The target was a bacterial DNA-binding protein of the MmcQ/YjbR family.

Target sequence: MTPETFRQLALELPEVVEWEHHGKPDFRVGGRIFAALGWPDEGWGMVSLRPEEQAVLLRDAPAAFRRSVGRWGETGSTQVCLAEVDAATLCPALRLAWKGRAGKRLLTRYGEQLIQRTG

Starting nanobody, numbered sequentially along the chain: EVQLVESGGGLVQPGGSLRLSCAASGFTFSDYIMGWFRQAPGQEREFVAAIDDTGSETDYSDSAEGRFTISRDNAKNTVYLQMNSLKPEDTGVYFCARAEPDGYPGDFDVWGQGTQVTVSS

Backbone model:
């Protein structure tokens, strides 16, 4: 998929704000980053997942998802290969990343709807 | 004072090799992720390689994979970049950088002055 498609899918989540970090877009909810573009390189994105969620994606979609180096990867930073990922694979990952950053108020308001949406 | 000082740059022919070194001081080197970046004239600085605090895990840009090797010696507070099969496209200023291992992924907070690498026939 293209970086623009990734961006659009991230921005469709509730109360997501796009910021710029070192010249590359990142996506935040409740002031916290859950996704980004351009890491580690052009053609890649990133989603912040809980380690158990990351492990499932790395096992089930290893062509599309890779763990970041060291502690970054151990704490949930997950690289997304834009050339290998599709919306059906990415959207669930973005929802999980959003959920992990959104906080209790937003989860109460939107969380059930996001789980049931197919995209 | 936190410092990173690169060395080992120079002029090399296509297909040649260089080894860059980065000497670190003023902080506990073994606690940090280290990385190499490069910047060609008129272009944005781009990621080349990263290595975790213990040296056991590495990450490379697509352009570096298979040709460059990042390594570290925590006893010497030094990180290295072995560059093989150099191409004119590798020409630029190479920067050493450090990052907090539990901070924002890819967010390097201290940078060296850079060392020039020029690959030309």
């Amino acid at each position: 998929m293209t970086p623009e498609t990734f961006r659009q899918l991230a921005l469709e989540l509730p109360e997501v704000v796009e910021w710029e970090h070192h010249g590359k877009p990142d996506f935040r909810v409740g002031g916290r980053i859950f996704a980004a573009l351009g890491w580690p390189d052009e053609g890649w994105g990133m989603v912040s997942l809980r380690p158990e969620e990351q492990a499932v994606l790395l096992r089930d979609a290893p062509a599309a998802f890779r763990r970041s180096v060291g502690r970054w990867g151990e704490t949930g930073s997950t690289q997304v290969c834009l050339a290998e990922v599709d919306a059906a694979t990415l959207c669930p990952a973005l929802r999980l990343a959003w959920k992990g950053r959104a906080g209790k108020r937003l989860l109460t308001r939107y969380g059930e709807q996001l789980i049931q949406r197919t995209g | 004072e936190v410092q990173l000082v690169e060395s080992g740059g120079g002029l090399v022919q296509p297909g040649g090799s260089l080894r860059l070194s980065c000497a670190a001081s003023g902080f506990t080197f073994s606690d940090y992720i280290m990385g190499w970046f490069r910047q060609a004239p008129g272009q944005e600085r781009e990621f080349v390689a990263a290595i975790d605090d213990t040296g056991s895990e590495t990450d490379y840009s697509d352009s570096a994979e298979g040709r460059f090797t990042i390594s570290r010696d925590n006893a010497k507070n030094t990180v290295y970049l072995q560059m093989n099969s150099l191409k004119p496209e590798d020409t630029g200023v190479y920067f050493c950088a450090r990052a907090e291992p539990d901070g924002y992924p890819g967010d390097f907070d201290v940078w060296g002055q850079g060392t020039q690498v020029t690959v030309s026939s």

All structures here were generated by computer, and all effects on binding were predicted from them rather than measured.

## Variant 1: position 103

Within the binder, tryptophan in place of Gly103 sharply decreased predicted affinity. This CDR3 glycine had made a backbone hydrogen bond to the target's Trp72, and the variant could not be placed reliably. Glycine permits backbone shapes that other residues resist, so the loop may have needed its flexibility or small size. The starting design remained our reference, the best design so far.

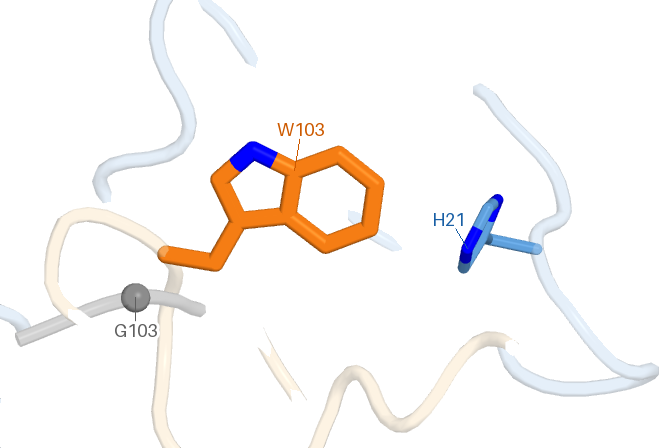
Tryptophan in place of Gly103 near target His21, with the old side chain gray, the new one orange and target residues blue. Throughout, dashed lines are the polar contacts of just the one model drawn; the description keeps to bonds found in a majority of the models.

## Variant 2: position 100

Looking at methionine in place of Glu100, the predicted binding verdict was strongly unfavorable. This CDR3 glutamate had also bonded to target Trp72 through its backbone, and no dependable complex emerged with methionine. Since methionine offers the same backbone groups, that contact alone did not explain the loss.

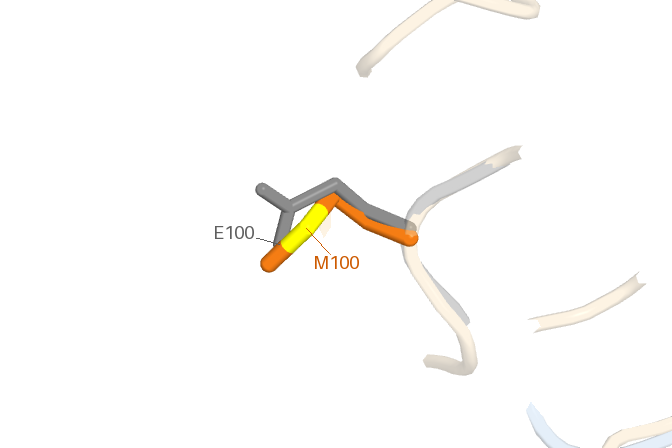
Methionine in place of Glu100, with the variant laid onto the reference pose.

## Variant 3: position 33

In the predictions, leucine in place of the binder's Ile33 appeared to compromise binding. The CDR1 isoleucine had rested against target Trp72, whereas leucine's contacts were uncertain. The two are equal in size and similarly hydrophobic, so the point at which the side chain branches probably mattered.

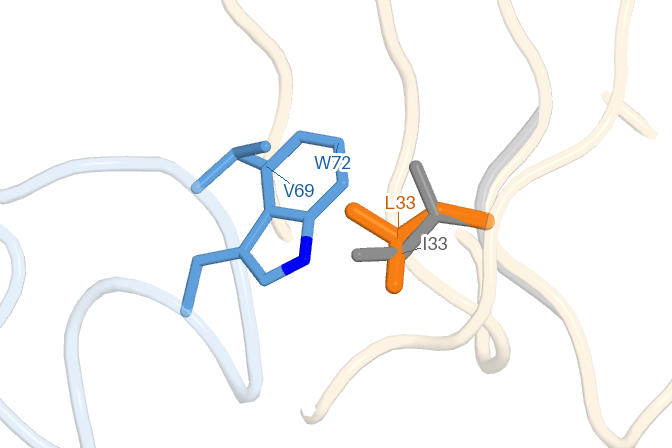
Leucine in place of binder Ile33, overlaid on the reference pose beside target Val69 and Trp72.

## Variant 4: position 104

If we put histidine in place of Tyr104, the reference remained the better predicted binder. The CDR3 tyrosine had lain against the target's His21 and Ile33 and hydrogen-bonded to its Asp26. The variant had no clear binding geometry, but a smaller, more polar ring may have suited this partly hydrophobic patch less well.

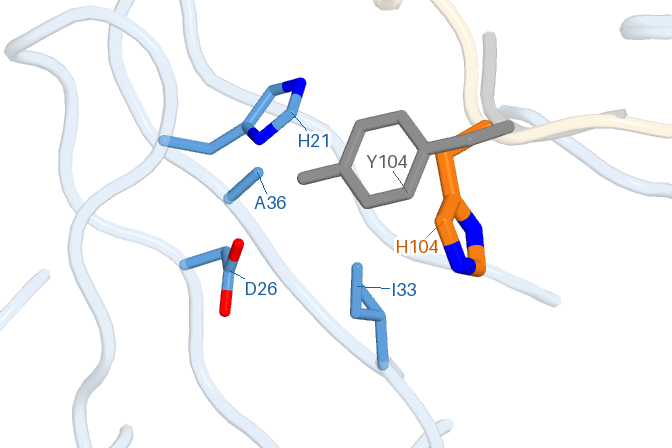
Histidine in place of Tyr104, with target His21, Asp26, Ile33 and Ala36.

## Variant 5: position 52

With histidine in place of Asp52, predicted affinity fell far below that of the reference. This CDR2 aspartate had only grazed target Val69 and Gly70, and the variant's placement was unresolved. Such light contacts offered little explanation for so large an effect.

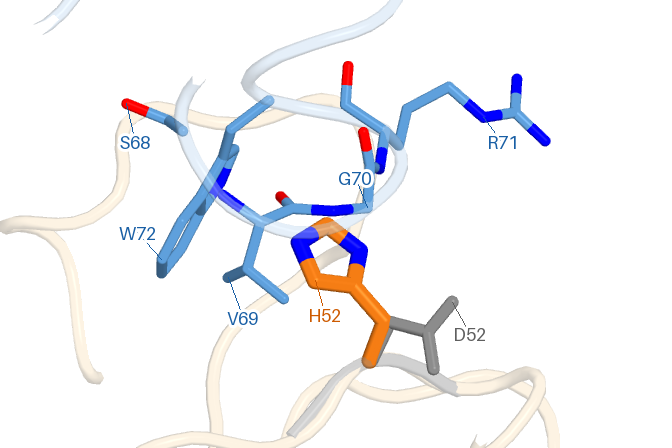
Histidine in place of Asp52, overlaid on the reference pose beside target Ser68 through Trp72.

## Variant 6: positions 59, 105 and 106

Next came glutamine in place of Asp59, tyrosine in place of Pro105 and valine in place of Gly106. Judged against the reference, the modelled hold on the target was far looser.

In CDR2, Asp59 had touched target Val69 and hydrogen-bonded to Gln79. In CDR3, Pro105 had sat against target Trp72 and Ser77, while Gly106 made little contact. With simultaneous mutations and no trustworthy structure, we could not single out a cause.

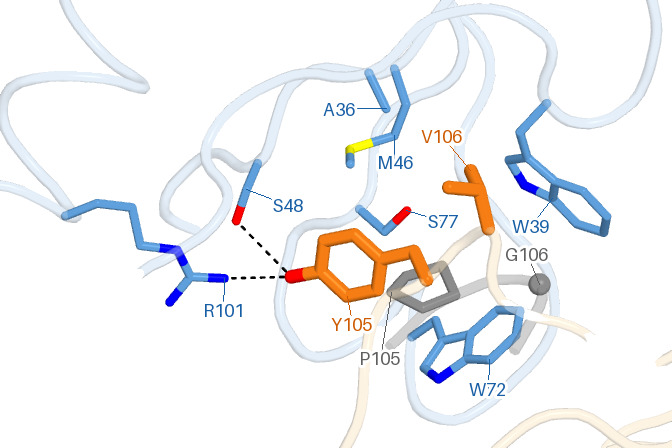
Tyrosine in place of Pro105 and valine in place of Gly106, with target residues including Trp39, Met46, Trp72 and Ser77.

## Variant 7: position 100

Within the binder, aspartate in place of Glu100 greatly increased predicted affinity. The backbone hydrogen bond to target Trp72 persisted, and the differences lay elsewhere. Binder Ile33 gained contact with target Val69, while binder Asp59 left that valine and formed a salt bridge with target Arg66.

Aspartate keeps the charge that methionine had removed, on a chain one carbon shorter than glutamate's. A short acidic residue may therefore have helped CDR3 settle into a more suitable shape. This variant became the reference.

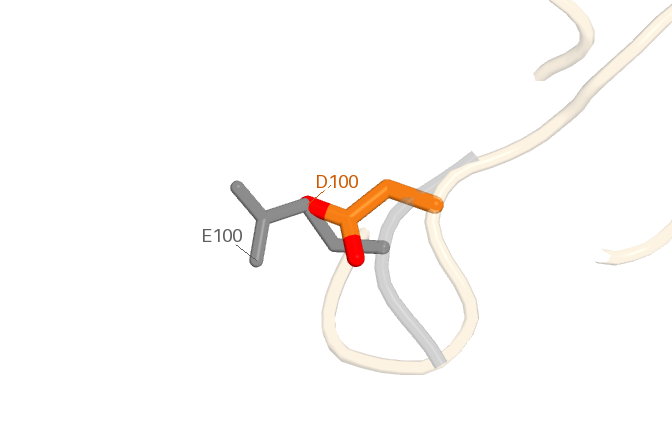
Aspartate in place of the binder's Glu100.

## Variant 8: position 107

For serine in place of Asp107, the computed verdict on binding was very unfavorable. The CDR3 aspartate had hydrogen-bonded to target His21 and His22, and the serine variant found no convincing arrangement. Serine can form hydrogen bonds too, but it probably lacked the reach and charge to engage this histidine pair.

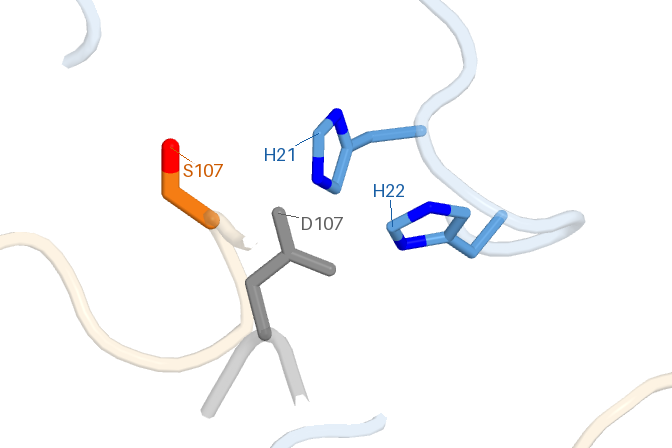
Serine in place of Asp107, beside target His21 and His22.

## Variant 9: position 106

According to the modelling, aspartate in place of Gly106 appeared to compromise binding severely. The glycine had just brushed target Trp39 and Trp72, and aspartate's contacts could not be assigned. One plausible reason was the cost of drawing a charged group out of water and setting it between aromatic rings.

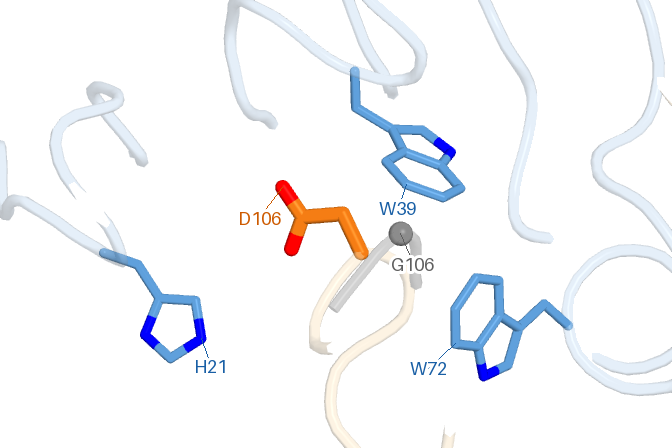
Aspartate in place of Gly106, with target His21, Trp39 and Trp72.

## Variant 10: positions 102, 106 and 107

If we combined leucine in place of Asp102, tyrosine in place of Gly106 and serine in place of Asp107, the reference was predicted to be the better binder by far.

These CDR3 mutations removed an acid paired with target Arg71, enlarged a lightly contacting residue and took away the aspartate bonded to target His21 and His22. No reliable complex resulted. The serine had already been costly alone, so we learned little about the other mutations individually.

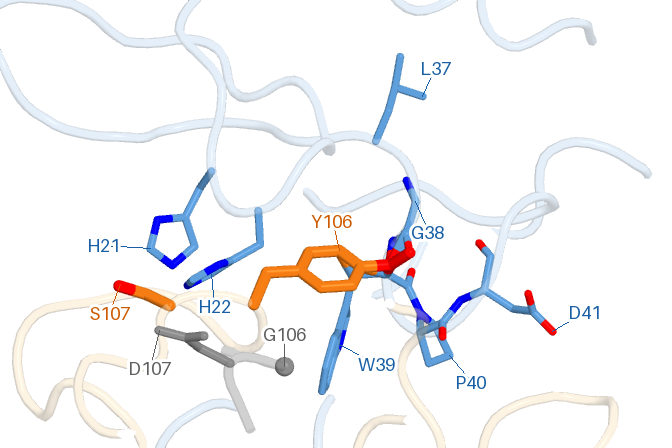
Tyrosine in place of Gly106 and serine in place of Asp107, with target residues including His21, His22, Trp39 and Pro40.

## Variant 11: positions 102, 104 and 106

With glutamate in place of Asp102, phenylalanine in place of Tyr104 and tyrosine in place of Gly106, predicted affinity rose above that of the reference.

Glu102 kept the salt bridge to target Arg71. Phe104, lacking a hydroxyl, gave up target Asp26 but retained the target's His21 and Ile33 and added Trp39 and Met46. Where glycine had hardly made contact, Tyr106 nestled against target Trp39, Pro40, Ser68, Trp72 and Gln79, and hydrogen-bonded to Gln79 and the backbone of Val69. Among the changes elsewhere, binder Asp59 lost its bridge to target Arg66.

Filling the space between the target's tryptophans was a plausible source of the gain, although this comparison could not divide the credit. All three mutations joined Asp100 in the new reference.

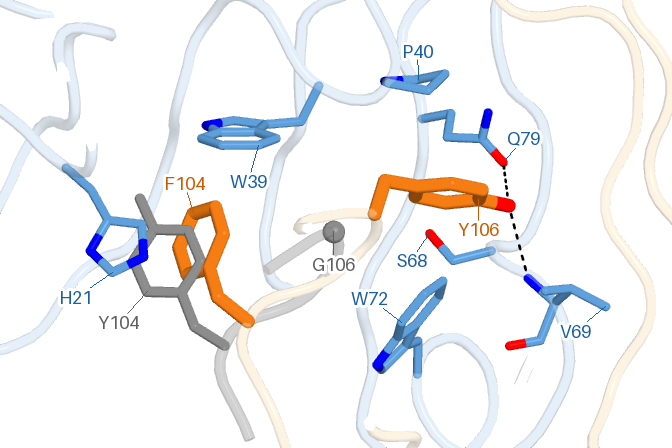
Phenylalanine in place of Tyr104 and tyrosine in place of Gly106, with target residues including His21, Trp39, Val69, Trp72 and Gln79.

## Variant 12: positions 52, 53 and 103

This variant carried glutamate in place of Asp52, threonine in place of Asp53 and tyrosine in place of Gly103. Against the reference, its predicted grip was much looser.

In CDR2, Asp52 had scarcely met the target, but Asp53 had formed a salt bridge with its Arg71, which neutral threonine cannot do. Tyrosine again put a large ring at CDR3 position 103, where glycine had bonded to target Trp72. The resulting geometry was uncertain, and any of the mutations could have contributed.

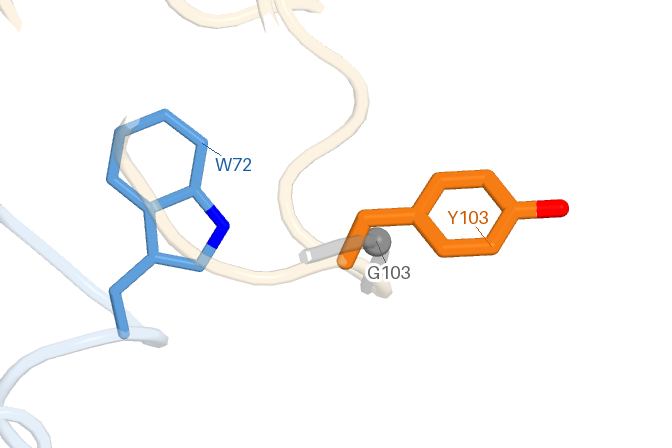
Tyrosine in place of Gly103, overlaid on the reference pose near target Trp72.

## Variant 13: position 33

Within the current binder, leucine in place of Ile33 decreased predicted affinity. Isoleucine had touched both Val69 and Trp72 on the target, and leucine kept only Trp72. Contacts also shifted elsewhere, with framework Phe37 and Phe47 reaching target Trp39 and binder Asp62 losing its salt bridge to Arg66. Leucine had now fallen short in two backgrounds, suggesting that isoleucine's shape fitted this surface better.

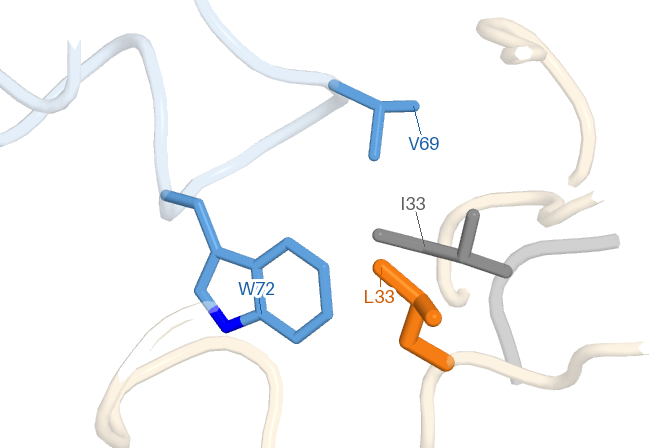
Leucine in place of binder Ile33, beside target Val69 and Trp72.

## Variant 14: positions 57, 104 and 107

Looking at arginine in place of Glu57, leucine in place of Phe104 and tyrosine in place of Asp107, the predicted verdict was heavily unfavorable.

The first mutation reversed a CDR2 charge that had paired with target Arg67. The second removed an aromatic ring from a largely hydrophobic patch, and the third replaced the acid bonded to target His21 and His22. Each was a plausible liability, but the variant could not be positioned with confidence and their effects were inseparable.

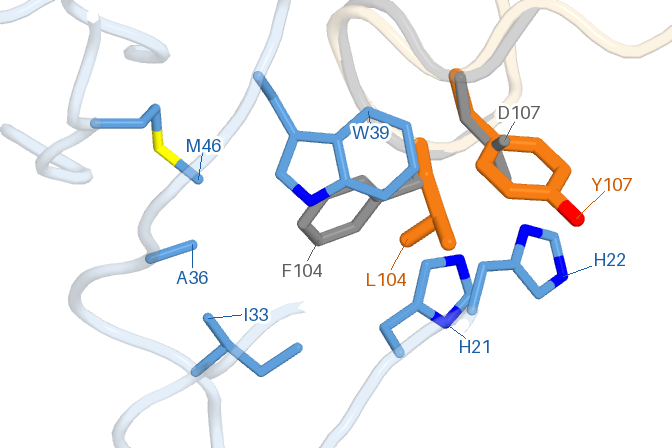
Leucine in place of Phe104 and tyrosine in place of Asp107, overlaid on the reference pose near target His21, His22, Ile33, Trp39 and Met46.

## Variant 15: position 57

By the calculations, alanine in place of Glu57 appeared to weaken binding greatly. Glutamate had formed a salt bridge with target Arg67 and a hydrogen bond to the backbone of Gly70. Alanine made neither, and merely skimmed target Val69 and Gly70. The mutation also removed a negative charge near target Glu74, but the lost bonds apparently outweighed any relief from repulsion.

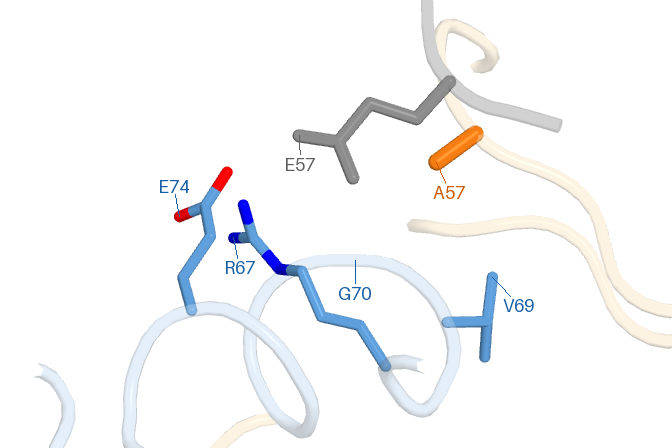
Alanine in place of Glu57, with target Arg67, Val69, Gly70 and Glu74.

## Variant 16: position 106

If we put phenylalanine in place of Tyr106, the reference was expected to bind better. The ring still lay against target Trp39, Pro40, Trp72 and Gln79, but the Ser68 contact and the hydrogen bonds to Val69 and Gln79 were gone. This comparison isolated the tyrosine's hydroxyl, which seemed to help by satisfying polar groups beside an aromatic surface.

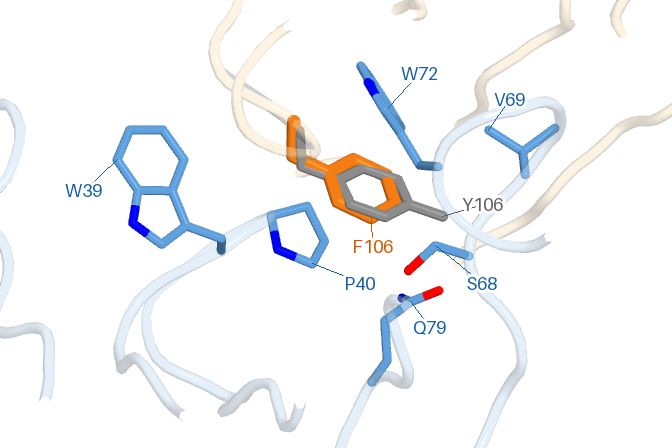
Phenylalanine in place of Tyr106, with target Trp39, Pro40, Ser68, Val69, Trp72 and Gln79.

## Variant 17: positions 57, 105 and 107

With methionine in place of Glu57, tyrosine in place of Pro105 and histidine in place of Asp107, computed affinity dropped steeply relative to the reference.

The binder shifted on the target. Tyr105 lost proline's contact with target Trp72, but spread across Trp39, Met46, Ser68, Ser77 and Gln79 and bonded to the Trp39 backbone. Met57 touched target Val69 and His107 touched target His21, neither keeping the polar bonds of the acid it replaced. The added packing apparently could not offset the combined losses.

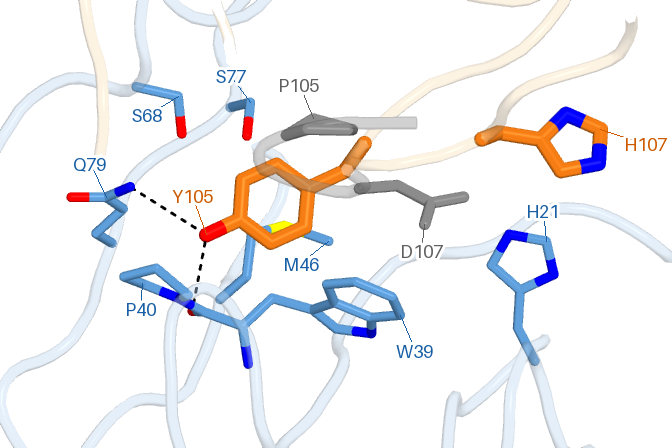
Tyrosine in place of Pro105 and histidine in place of Asp107, with target residues including His21, Trp39, Met46, Ser77 and Gln79.

## Variant 18: position 103

Judged against the reference, valine in place of Gly103 gave a far looser predicted hold. The backbone hydrogen bond to target Trp72 disappeared, leaving only a glancing contact. Even a side chain much smaller than tryptophan was poorly tolerated, supporting the idea that this part of CDR3 relied on glycine's backbone freedom.

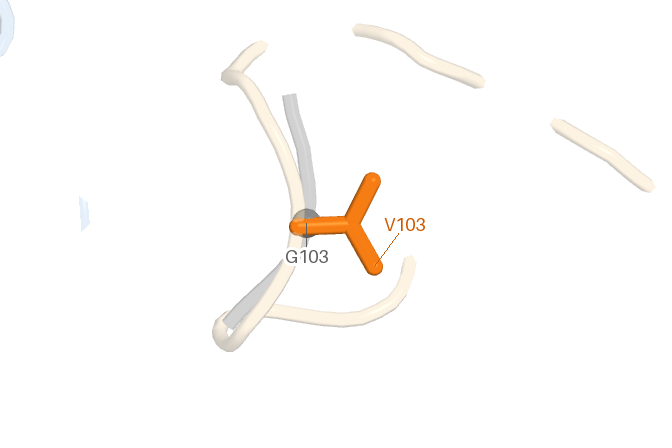
Valine in place of Gly103, with the reference binder laid onto the variant's pose.

## Variant 19: positions 56, 102 and 106

Within the binder, aspartate in place of Ser56, aspartate in place of Glu102 and glycine in place of Tyr106 together greatly decreased predicted affinity.

Position 56 in CDR2 had no lasting target contact before or after, and Asp102 still paired with target Arg71, though it no longer packed against it. Gly106 gave up the tyrosine's packing and hydrogen bonds, and binder Phe104 lost touch with target Trp39. Removing the tyrosine was the likeliest cause, although it was not tested alone.

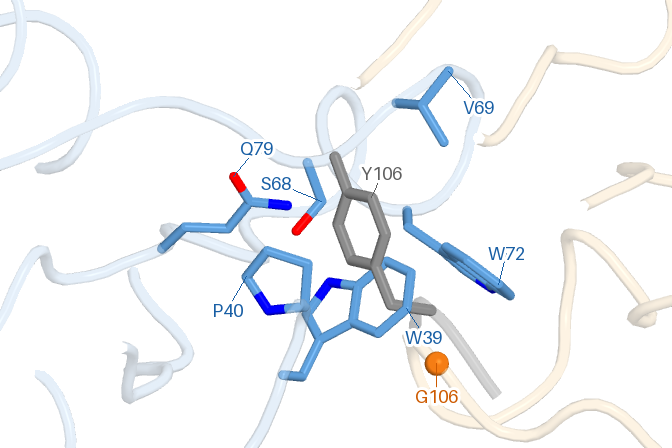
Glycine in place of Tyr106, with target Trp39, Pro40, Ser68, Val69, Trp72 and Gln79.

## What the predictions favored

The best design overall was variant 11, carrying aspartate in place of Glu100, glutamate in place of Asp102, phenylalanine in place of Tyr104 and tyrosine in place of Gly106. Its interface was confidently modelled, and it was predicted to bind far better than the starting nanobody.

Final sequence: EVQLVESGGGLVQPGGSLRLSCAASGFTFSDYIMGWFRQAPGQEREFVAAIDDTGSETDYSDSAEGRFTISRDNAKNTVYLQMNSLKPEDTGVYFCARADPEGFPYDFDVWGQGTQVTVSS

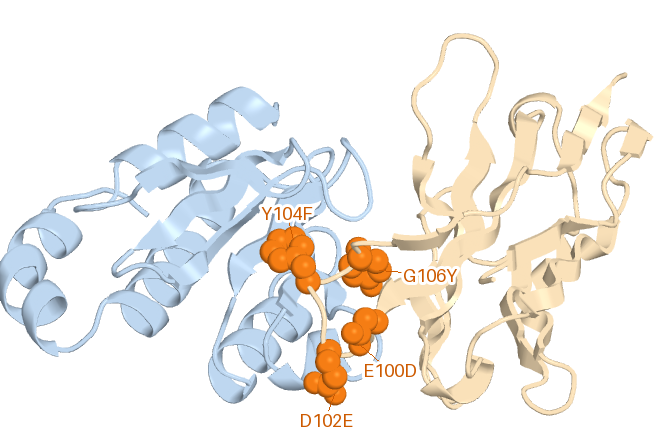
The whole final complex, with the target pale blue, the binder pale orange and side chains that differ from the start as orange spheres.

So what did this target want from a binder? The predictions favored a CDR3 fitted closely around the target's Trp39 and Trp72. That meant a short acid at binder position 100, glycine at 103, and tyrosine at 106, offering both a ring and a hydroxyl. Phe104 and Pro105 completed that surface, although neither was changed on its own. From CDR1, isoleucine at 33 was preferred against target Val69 and Trp72.

Around this core, the predictions favored acidic side chains with specific partners. The clearest were binder Glu57 for target Arg67 and binder Asp107 for target His21 and His22. Binder Asp53 and Glu102 both paired with target Arg71, but the evidence for them came only from combined mutations.

The predictions argued against adding a side chain at binder position 103, trimming away the acids at 57 or 107, and putting aspartate at 106 or removing the tyrosine's hydroxyl there. They also disfavored leucine at 33, methionine at 100, and histidine at 52 or 104.